A lone tryptophan marks this binding site, sitting on a strand among leucines, a valine and a phenylalanine, with arginines and glutamates nearby. It belongs to our target, a DUF5753 domain-containing protein from Thermomonosporaceae.

Here is the target: MGPLRPLNVPAGRHLMAWRTRLGRSTAIRNLDQLAVALQARRYRLVKLYQADELPGRPPLLWVFALGPDEHVRIAVGVRAMLGGGWAYYEAGRGARGYLSSCDNLKHATDQVDGLLKHRMFPSTW

And here is our starting binder, a nanobody: QLQLVESGGGLVQAGGSMRLSCAASRNVFLPYMGWHRQAPGKQRELVAKIIIEITNYADSVKGRFTISRDNTKNTVYLQMNSLKVEDTAVYYCAAKVDLNSPYYWGQGTQVTVSS

Predicted starting complex, target first:
């Protein structure tokens, strides 16, 4: 029996980043499911999935507010969760960007819709 | 139909600075806006682009040129510092209404850098 070599276990954040990069096709599939749901609500979308245009960057779904306020927008990404599964996150907000498990598409759609409406009409929402 | 109008070109001495502006005619967010240039006898080349919020530069202008945009308008700017004679070209504003759409082009503005 050979000697067991201890492995350095990456910090949870580094492990999740590594799993997220390996799961690029899973992330794109989940973003496309969200895109279909948001497009059914008439939101304008831009899919930034192409590695050639933006090498080394994760796939993002950009969602734009309706009507004249298209400068109001949100970027959605997908990350692996520590306990397994995948979640939608608003890009650029770290843990505070959590939106929903990818298994709950309706909740994710409602969260994005609510955030855009709040940002369009902050005194009302 | 999208129209792009460039302004700010002209004559400048080498080592000088110049700022170009480009305004789009429609009030719709343009996910791609950028600057290209064409020197006499050469092919048009990318100078700088913004894809939503992400900037990218040609190697020949990195550290000297800065692209930016107004968050509430479809206006893009190119700040050109430490200009060289080699930067002499017609500068064209470019935009896309979607990332898979063809480019819309401005008519161009001449930048001439004298030694």
């Amino acid at each position: 029996m050979g000697p067991l070599r201890p492995l350095n276990v990456p910090a949870g954040r580094h492990l999740m980043a590594w799993r997220t990069r390996l799961g690029r096709s899973t992330a794109i599939r989940n973003l496309d499911q969200l895109a279909v749901a948001l497009q059914a609500r008439r939101y304008r979308l831009v899919k930034l999935y192409q590695a050639d245009e933006l090498p080394g960057r994760p796939p993002l779904l950009w969602v734009f507010a309706l009507g004249p306020d298209e400068h109001v927008r949100i970027a959605v990404g997908v990350r692996a969760m520590l306990g397994g599964g995948w979640a939608y996150y608003e890009a650029g907000r770290g843990a505070r960007g959590y939106l929903s498990s990818c298994d709950n598409l309706k909740h994710a759609t409602d969260q994005v819709d609510g955030l855009l409406k709040h940002r369009m009409f902050p005194s009302t929402w | 139909q999208l129209q792009l109008v460039e302004s700010g070109g002209g004559l400048v001495q080498a080592g000088g600075s110049m700022r170009l502006s480009c305004a789009a005619s429609r009030n719709v967010f343009l996910p791609y806006m950028g600057w290209h240039r064409q020197a006499p006898g050469k092919q048009r080349e990318l100078v700088a682009k913004i894809i939503i919020e992400i900037t990218n530069y040609a190697d020949s202008v990195k550290g000297r040129f800065t692209i930016s945009r107004d968050n509430t308008k479809n206006t893009v700017y190119l700040q050109m510092n430490s200009l060289k004679v080699e930067d002499t070209a017609v500068y064209y504003c470019a935009a896309k209404v979607d990332l898979n759409s063809p480019y819309y082009w401005g008519q161009g503005t001449q930048v001439t850098v004298s030694s």

Every structure and binding outcome we discuss comes from a computer prediction, and none has been measured. Residues are numbered sequentially along each chain, without an antibody numbering scheme.

At the outset, the binder's CDR1 lays Phe29 against target Phe64 and Glu70, with backbone hydrogen bonds to Arg44 and Glu70. CDR2 covers that tryptophan, Trp62, while CDR3 meets target Arg44 and Val46. Each variant is built on the best design so far, which we call the baseline.

We begin in CDR2, where the model says p.Ile52Met strengthens the interface. Isoleucine rests on target Val46 and Trp62, and methionine keeps both while adding Leu48. Its longer, flexible chain probably spans this hydrophobic patch better. Met52 joins the baseline.

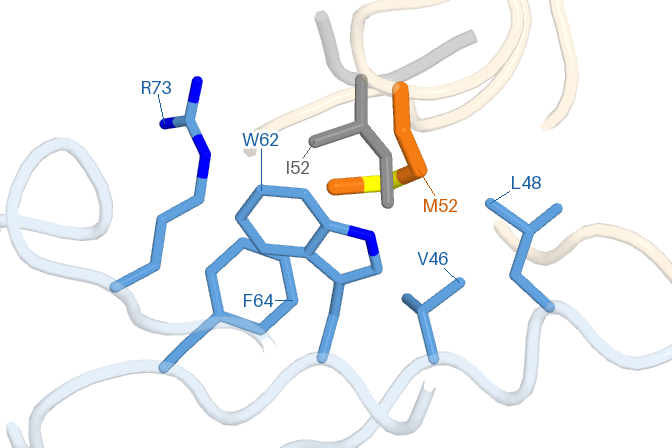
Here is p.Ile52Met, with the old side chain gray, the new one orange, and target residues including Val46, Leu48 and Trp62 blue. Dashes in these pictures mark polar contacts in a single prediction; some don't hold up in repeat predictions, and the text doesn't count them.

Judged against the baseline, the p.Leu99Met variant's predicted hold is neither firmer nor looser. This CDR3 side chain moves from target Val46 to Leu48, and binder Lys96 gains a salt bridge to target Glu53. The trade seems about even, so Leu99 stays.

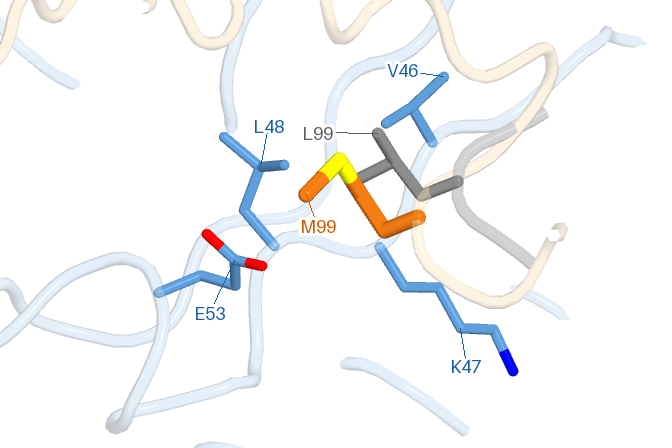
The p.Leu99Met swap appears beside target Val46, Leu48 and Glu53.

Against the baseline, p.Phe29Trp loses heavily on predicted affinity. Tryptophan keeps the backbone hydrogen bonds and the contacts with target Phe64 and Arg73, but no longer packs against Glu70. Binder Met52 also leaves target Val46, suggesting that the larger ring disturbs the fit.

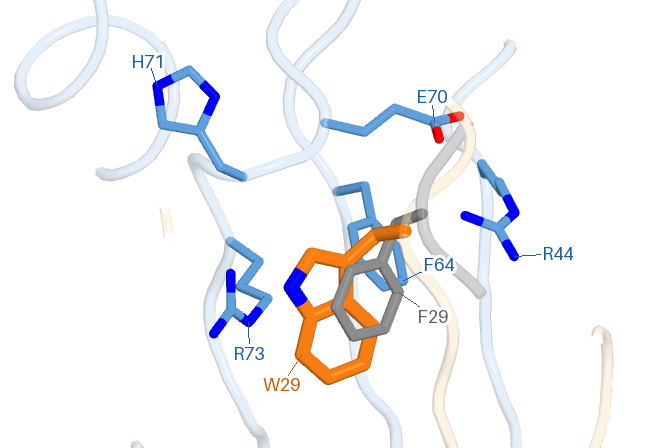
We see p.Phe29Trp among target Arg44, Phe64, Glu70 and Arg73.

The model says p.Val28Leu/p.Ile51Leu/p.Val97Asp/p.Leu99Ile weakens the interface. Leu28 settles onto target Arg44 and Leu51 onto target Leu48 and Glu53, all previously just grazed, while Ile99 keeps target Val46. But Asp97 loses valine's backbone hydrogen bond to target Arg44. That may be the cost, though these swaps cannot be separated.

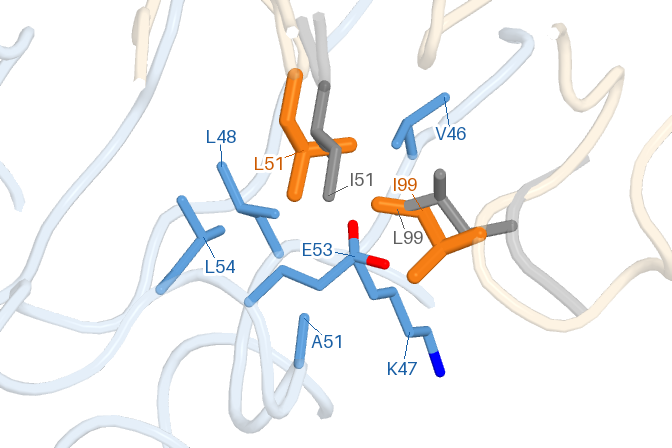
The p.Ile51Leu/p.Leu99Ile swaps are drawn with target Val46, Leu48 and Glu53.

Next to the baseline, the p.Val28Ile/p.Leu99Thr variant's modelled hold is looser. Ile28 leans on target Glu70, and Thr99 exchanges target Val46 for hydrogen bonds to the backbone of Leu45 and Lys47. Other contacts form too, but binder Phe29 loses target Glu70 and binder Glu53 leaves target Trp62. The rearrangement apparently costs more than it returns.

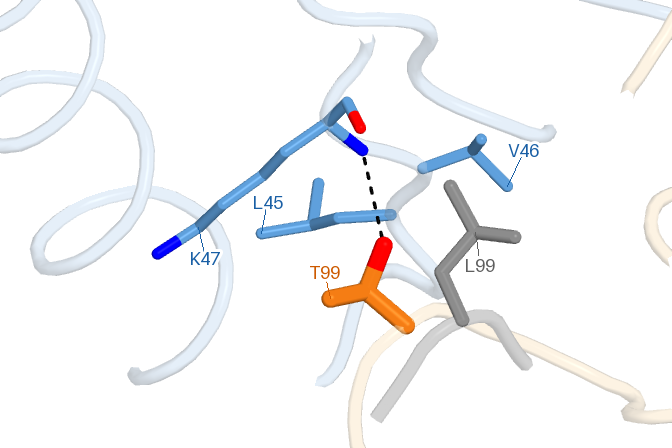
With the old binder laid onto the new pose, p.Leu99Thr appears beside target Leu45, Val46 and Lys47.

Against the baseline, p.Phe29Arg loses badly on computed affinity. The model cannot place this variant reliably, so there are no new contacts to read. Plausibly, a positive charge is unwelcome where the phenyl ring sat, near target Arg44 and Arg73.

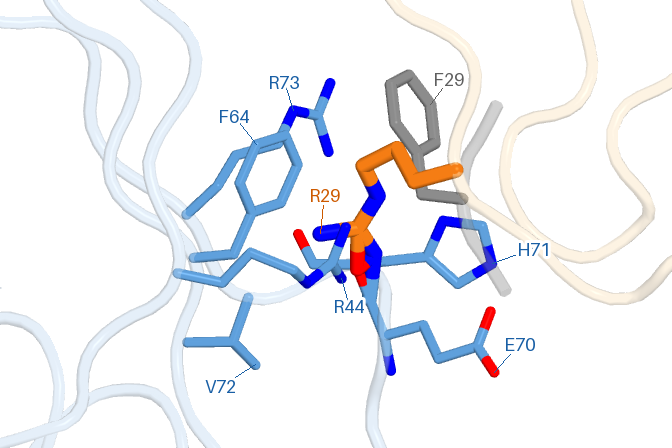
Here p.Phe29Arg is shown with target Arg44, Phe64, Glu70 and Arg73.

The model says p.Val28Lys/p.Phe29Tyr/p.Ile51Tyr/p.Leu99Trp greatly weakens the interface. All three loops gain bulk, and no dependable pose emerges. Replacing Phe29 is a suspect, given the single swaps there, but the others could contribute.

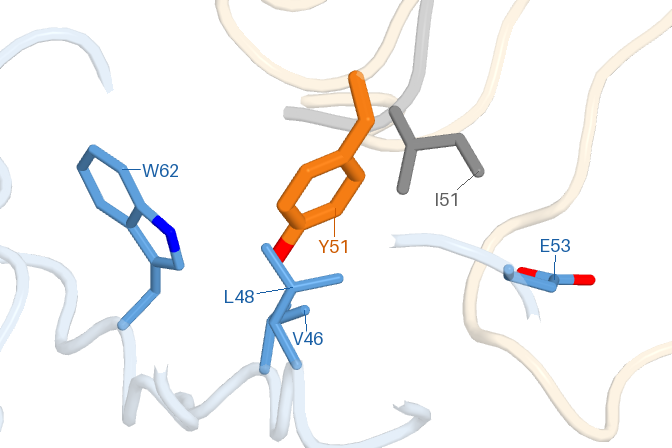
Laid onto the earlier pose, p.Ile51Tyr appears with target Val46, Leu48, Glu53 and Trp62.

Judged against the baseline, the p.Phe29Trp/p.Pro31Ala/p.Ile51Leu/p.Ile54Thr variant's predicted hold is far looser. Its placement is uncertain. Besides repeating the unfavorable tryptophan, it trims side chains that covered target Val46, Leu54 and Arg57, which may compound the damage.

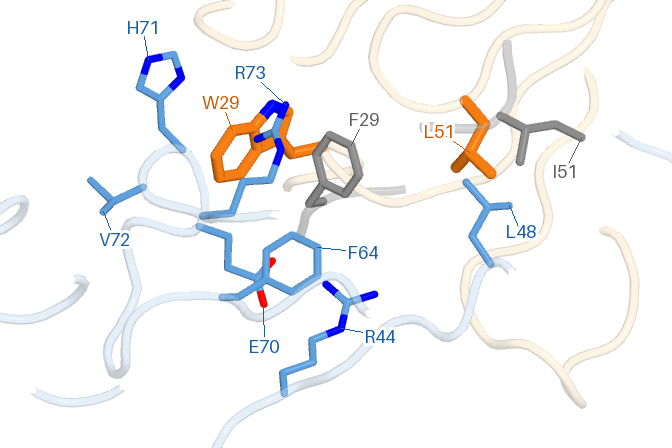
Overlaid on the earlier pose, p.Phe29Trp/p.Ile51Leu is shown with target Leu48, Phe64 and Glu70.

Against the baseline, p.Val28Leu/p.Ile54Phe/p.Leu99Met/p.Tyr103Arg wins on predicted affinity. In CDR2, Phe54 keeps isoleucine's contacts with target Leu54 and Arg57 and extends to Leu60, as a broad ring among leucines might. Leu28 rests on target Arg44, and Met99 shifts to target Leu48. Arg103, where tyrosine had no steady partner, forms a salt bridge to target Glu53, as does binder Lys96. Binder Asn100 gains a hydrogen bond to target Gln50, although Met52 leaves target Val46. No swap earns the credit alone, and all four enter the baseline.

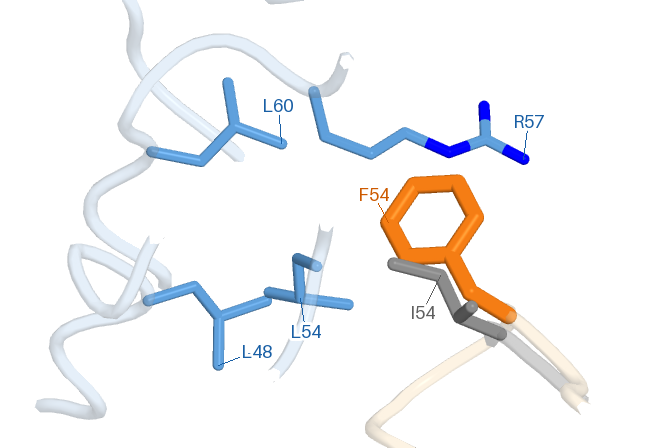
The p.Ile54Phe swap is drawn among target Leu48, Leu54, Arg57 and Leu60.

The model says p.Tyr32Trp/p.Asn56Val strengthens the interface. In CDR1, tyrosine only brushed target Glu53, whereas tryptophan, whose ring NH suits a carboxylate, makes a hydrogen bond to it. Val56 skims target Glu53 and Leu54, where asparagine had no lasting contact. Binder Phe54 and Met99 broaden their packing, while Arg103 loses its salt bridge and Met52 loses target Leu48. The hydrogen bond is an appealing explanation, but the swaps come together, and both are carried forward.

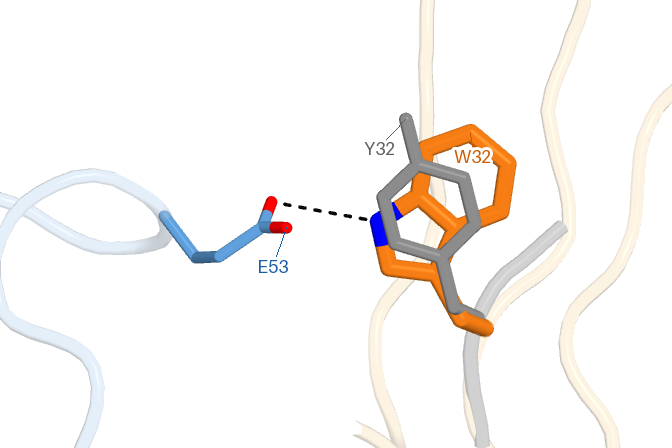
Here is p.Tyr32Trp beside target Glu53.

Compared with this new baseline, the p.Phe29Leu/p.Lys49Glu/p.Met52Tyr/p.Asn100Asp variant's expected hold is much looser. The model settles on no trustworthy arrangement. Lys49 had a salt bridge and a hydrogen bond to target Glu53, so reversing its charge may bring repulsion, on top of losing the binder's Phe29 ring.

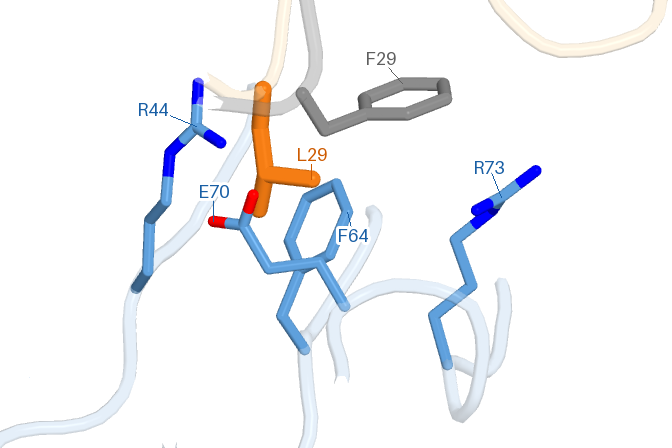
Placed on the earlier pose, p.Phe29Leu appears with target Arg44, Phe64, Glu70 and Arg73.

Against the baseline, p.Leu28Val/p.Trp32Tyr/p.Met52Ile/p.Met99Leu loses by a wide margin on modelled affinity. All four swaps restore starting residues. Val28 hardly reaches target Arg44, and Tyr32 touches target Glu53 without the hydrogen bond. Ile52 keeps target Trp62 but not Val46, which Met52 contacts again in this baseline. Leu99 trades target Gln50 and Glu53 for Val46. This supports the longer side chains as a group.

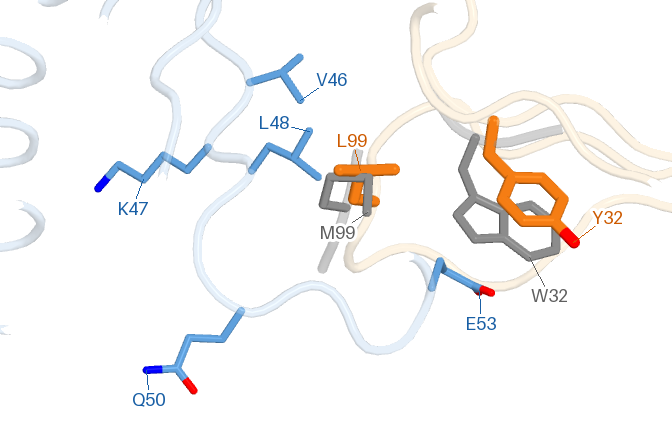
The p.Trp32Tyr/p.Met99Leu swaps appear with target Val46, Leu48, Gln50 and Glu53.

The model says p.Leu28Gln/p.Ile51Arg/p.Phe54Trp/p.Val56Trp sharply weakens the interface. Without a credible pose, we can only suspect that a charge and two bulky rings overcrowd the target's leucine patch, where binder Ile51 and Phe54 sat.

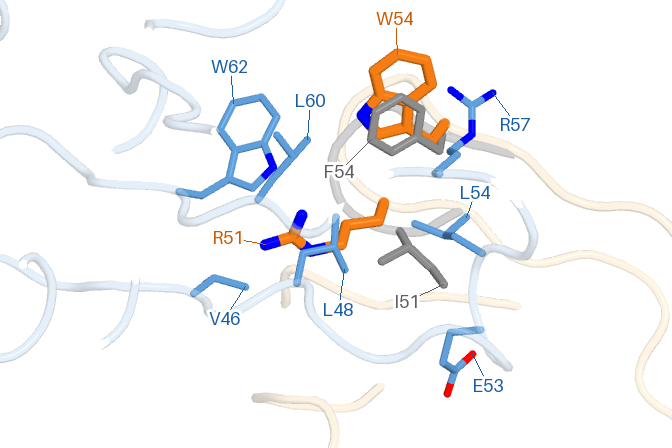
Superimposed on the earlier pose, p.Ile51Arg/p.Phe54Trp is drawn with target Leu48, Glu53, Leu54 and Leu60.

Judged against the baseline, the p.Ile51His variant's predicted hold is far looser. Isoleucine nestles against target Leu48, Glu53 and Leu54, and with histidine the binder cannot be placed with confidence. This single swap suggests that a polar ring is a poor substitute for an aliphatic chain here.

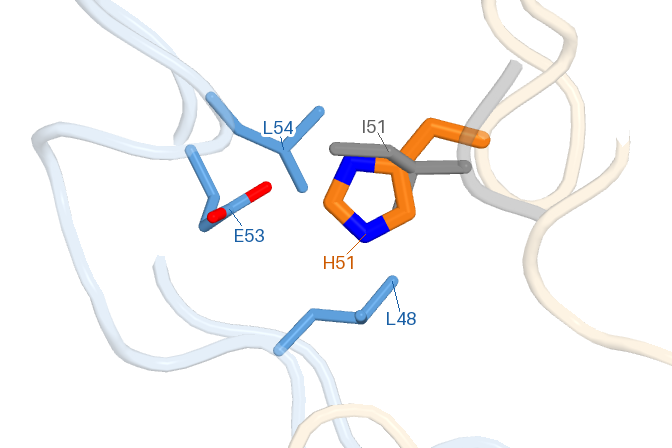
We see p.Ile51His with target Leu48, Glu53 and Leu54.

Against the baseline, the binder's p.Glu53Asp/p.Asn100Val variant roughly ties on computed affinity. Asp53 stays on target Trp62 and adds a salt bridge to Arg73, and binder Met52 gains target Phe64. Meanwhile Val100 gives up the hydrogen bond to target Gln50, which Met99 also leaves. Gains and losses seem to cancel, and the baseline stands.

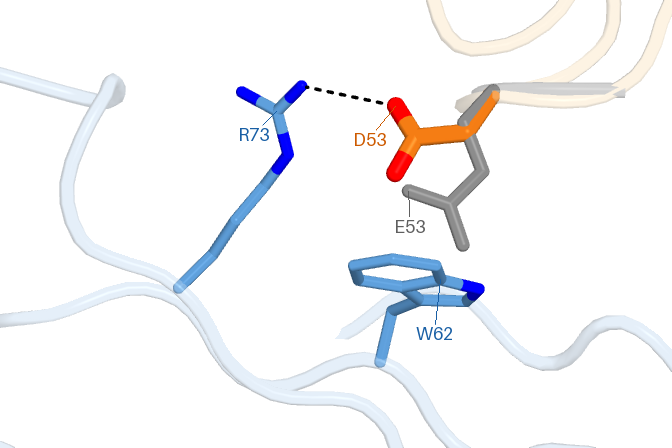
The binder's p.Glu53Asp swap sits beside target Trp62 and Arg73.

The model says p.Pro31Asp/p.Trp32Tyr/p.Lys49Arg/p.Met52Trp severely weakens the interface. No reliable structure tells us why. The swaps put a charge where proline met target Val46, alter two partners of target Glu53, and add bulk beside target Trp62, any of which might hurt.

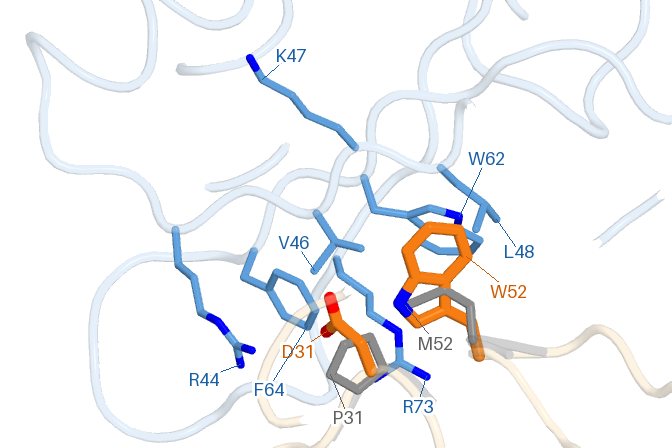
Set onto the earlier pose, p.Pro31Asp/p.Met52Trp appears with target Val46, Trp62 and Phe64.

The best design overall therefore carries p.Val28Leu/p.Tyr32Trp/p.Ile52Met/p.Ile54Phe/p.Asn56Val/p.Leu99Met/p.Tyr103Arg. It is predicted to bind far better than the start, and its interface is modelled with confidence.

Here is its sequence: QLQLVESGGGLVQAGGSMRLSCAASRNLFLPWMGWHRQAPGKQRELVAKIIMEFTVYADSVKGRFTISRDNTKNTVYLQMNSLKVEDTAVYYCAAKVDMNSPRYWGQGTQVTVSS

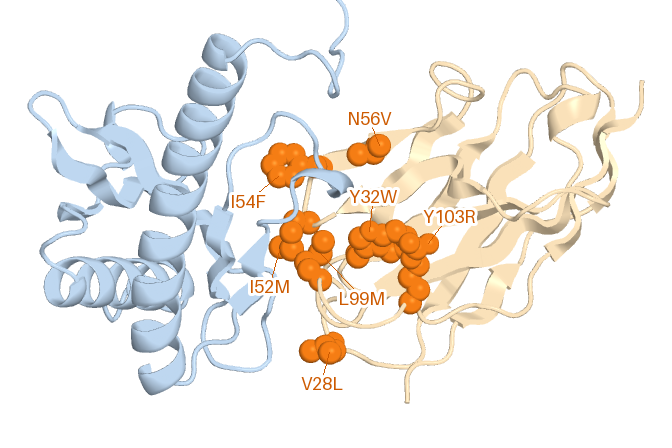
The whole complex shows the target in pale blue and the binder in pale orange, with side chains changed from the start as orange spheres.

So what does this target want from a binder? The predictions favor phenylalanine at binder position 29, against target Phe64, Glu70 and Arg73, along with backbone hydrogen bonds from binder positions 29 and 97 to target Arg44. They favor a hydrophobic CDR2, with Ile51 on the target's leucines and flexible Met52 on its Trp62. With support only from combined swaps, they also favor binder Leu28, Phe54 and Met99 for packing, and Trp32 as a hydrogen bond donor to target Glu53, which binder Lys49 and Lys96 also engage. Binder positions 53 and 100 appear more forgiving.

The predictions argue against replacing binder Phe29, putting a polar ring at position 51 and, less certainly, adding charge or much more bulk over the hydrophobic patch. The designs they prefer reach a little further while keeping those central contacts in place.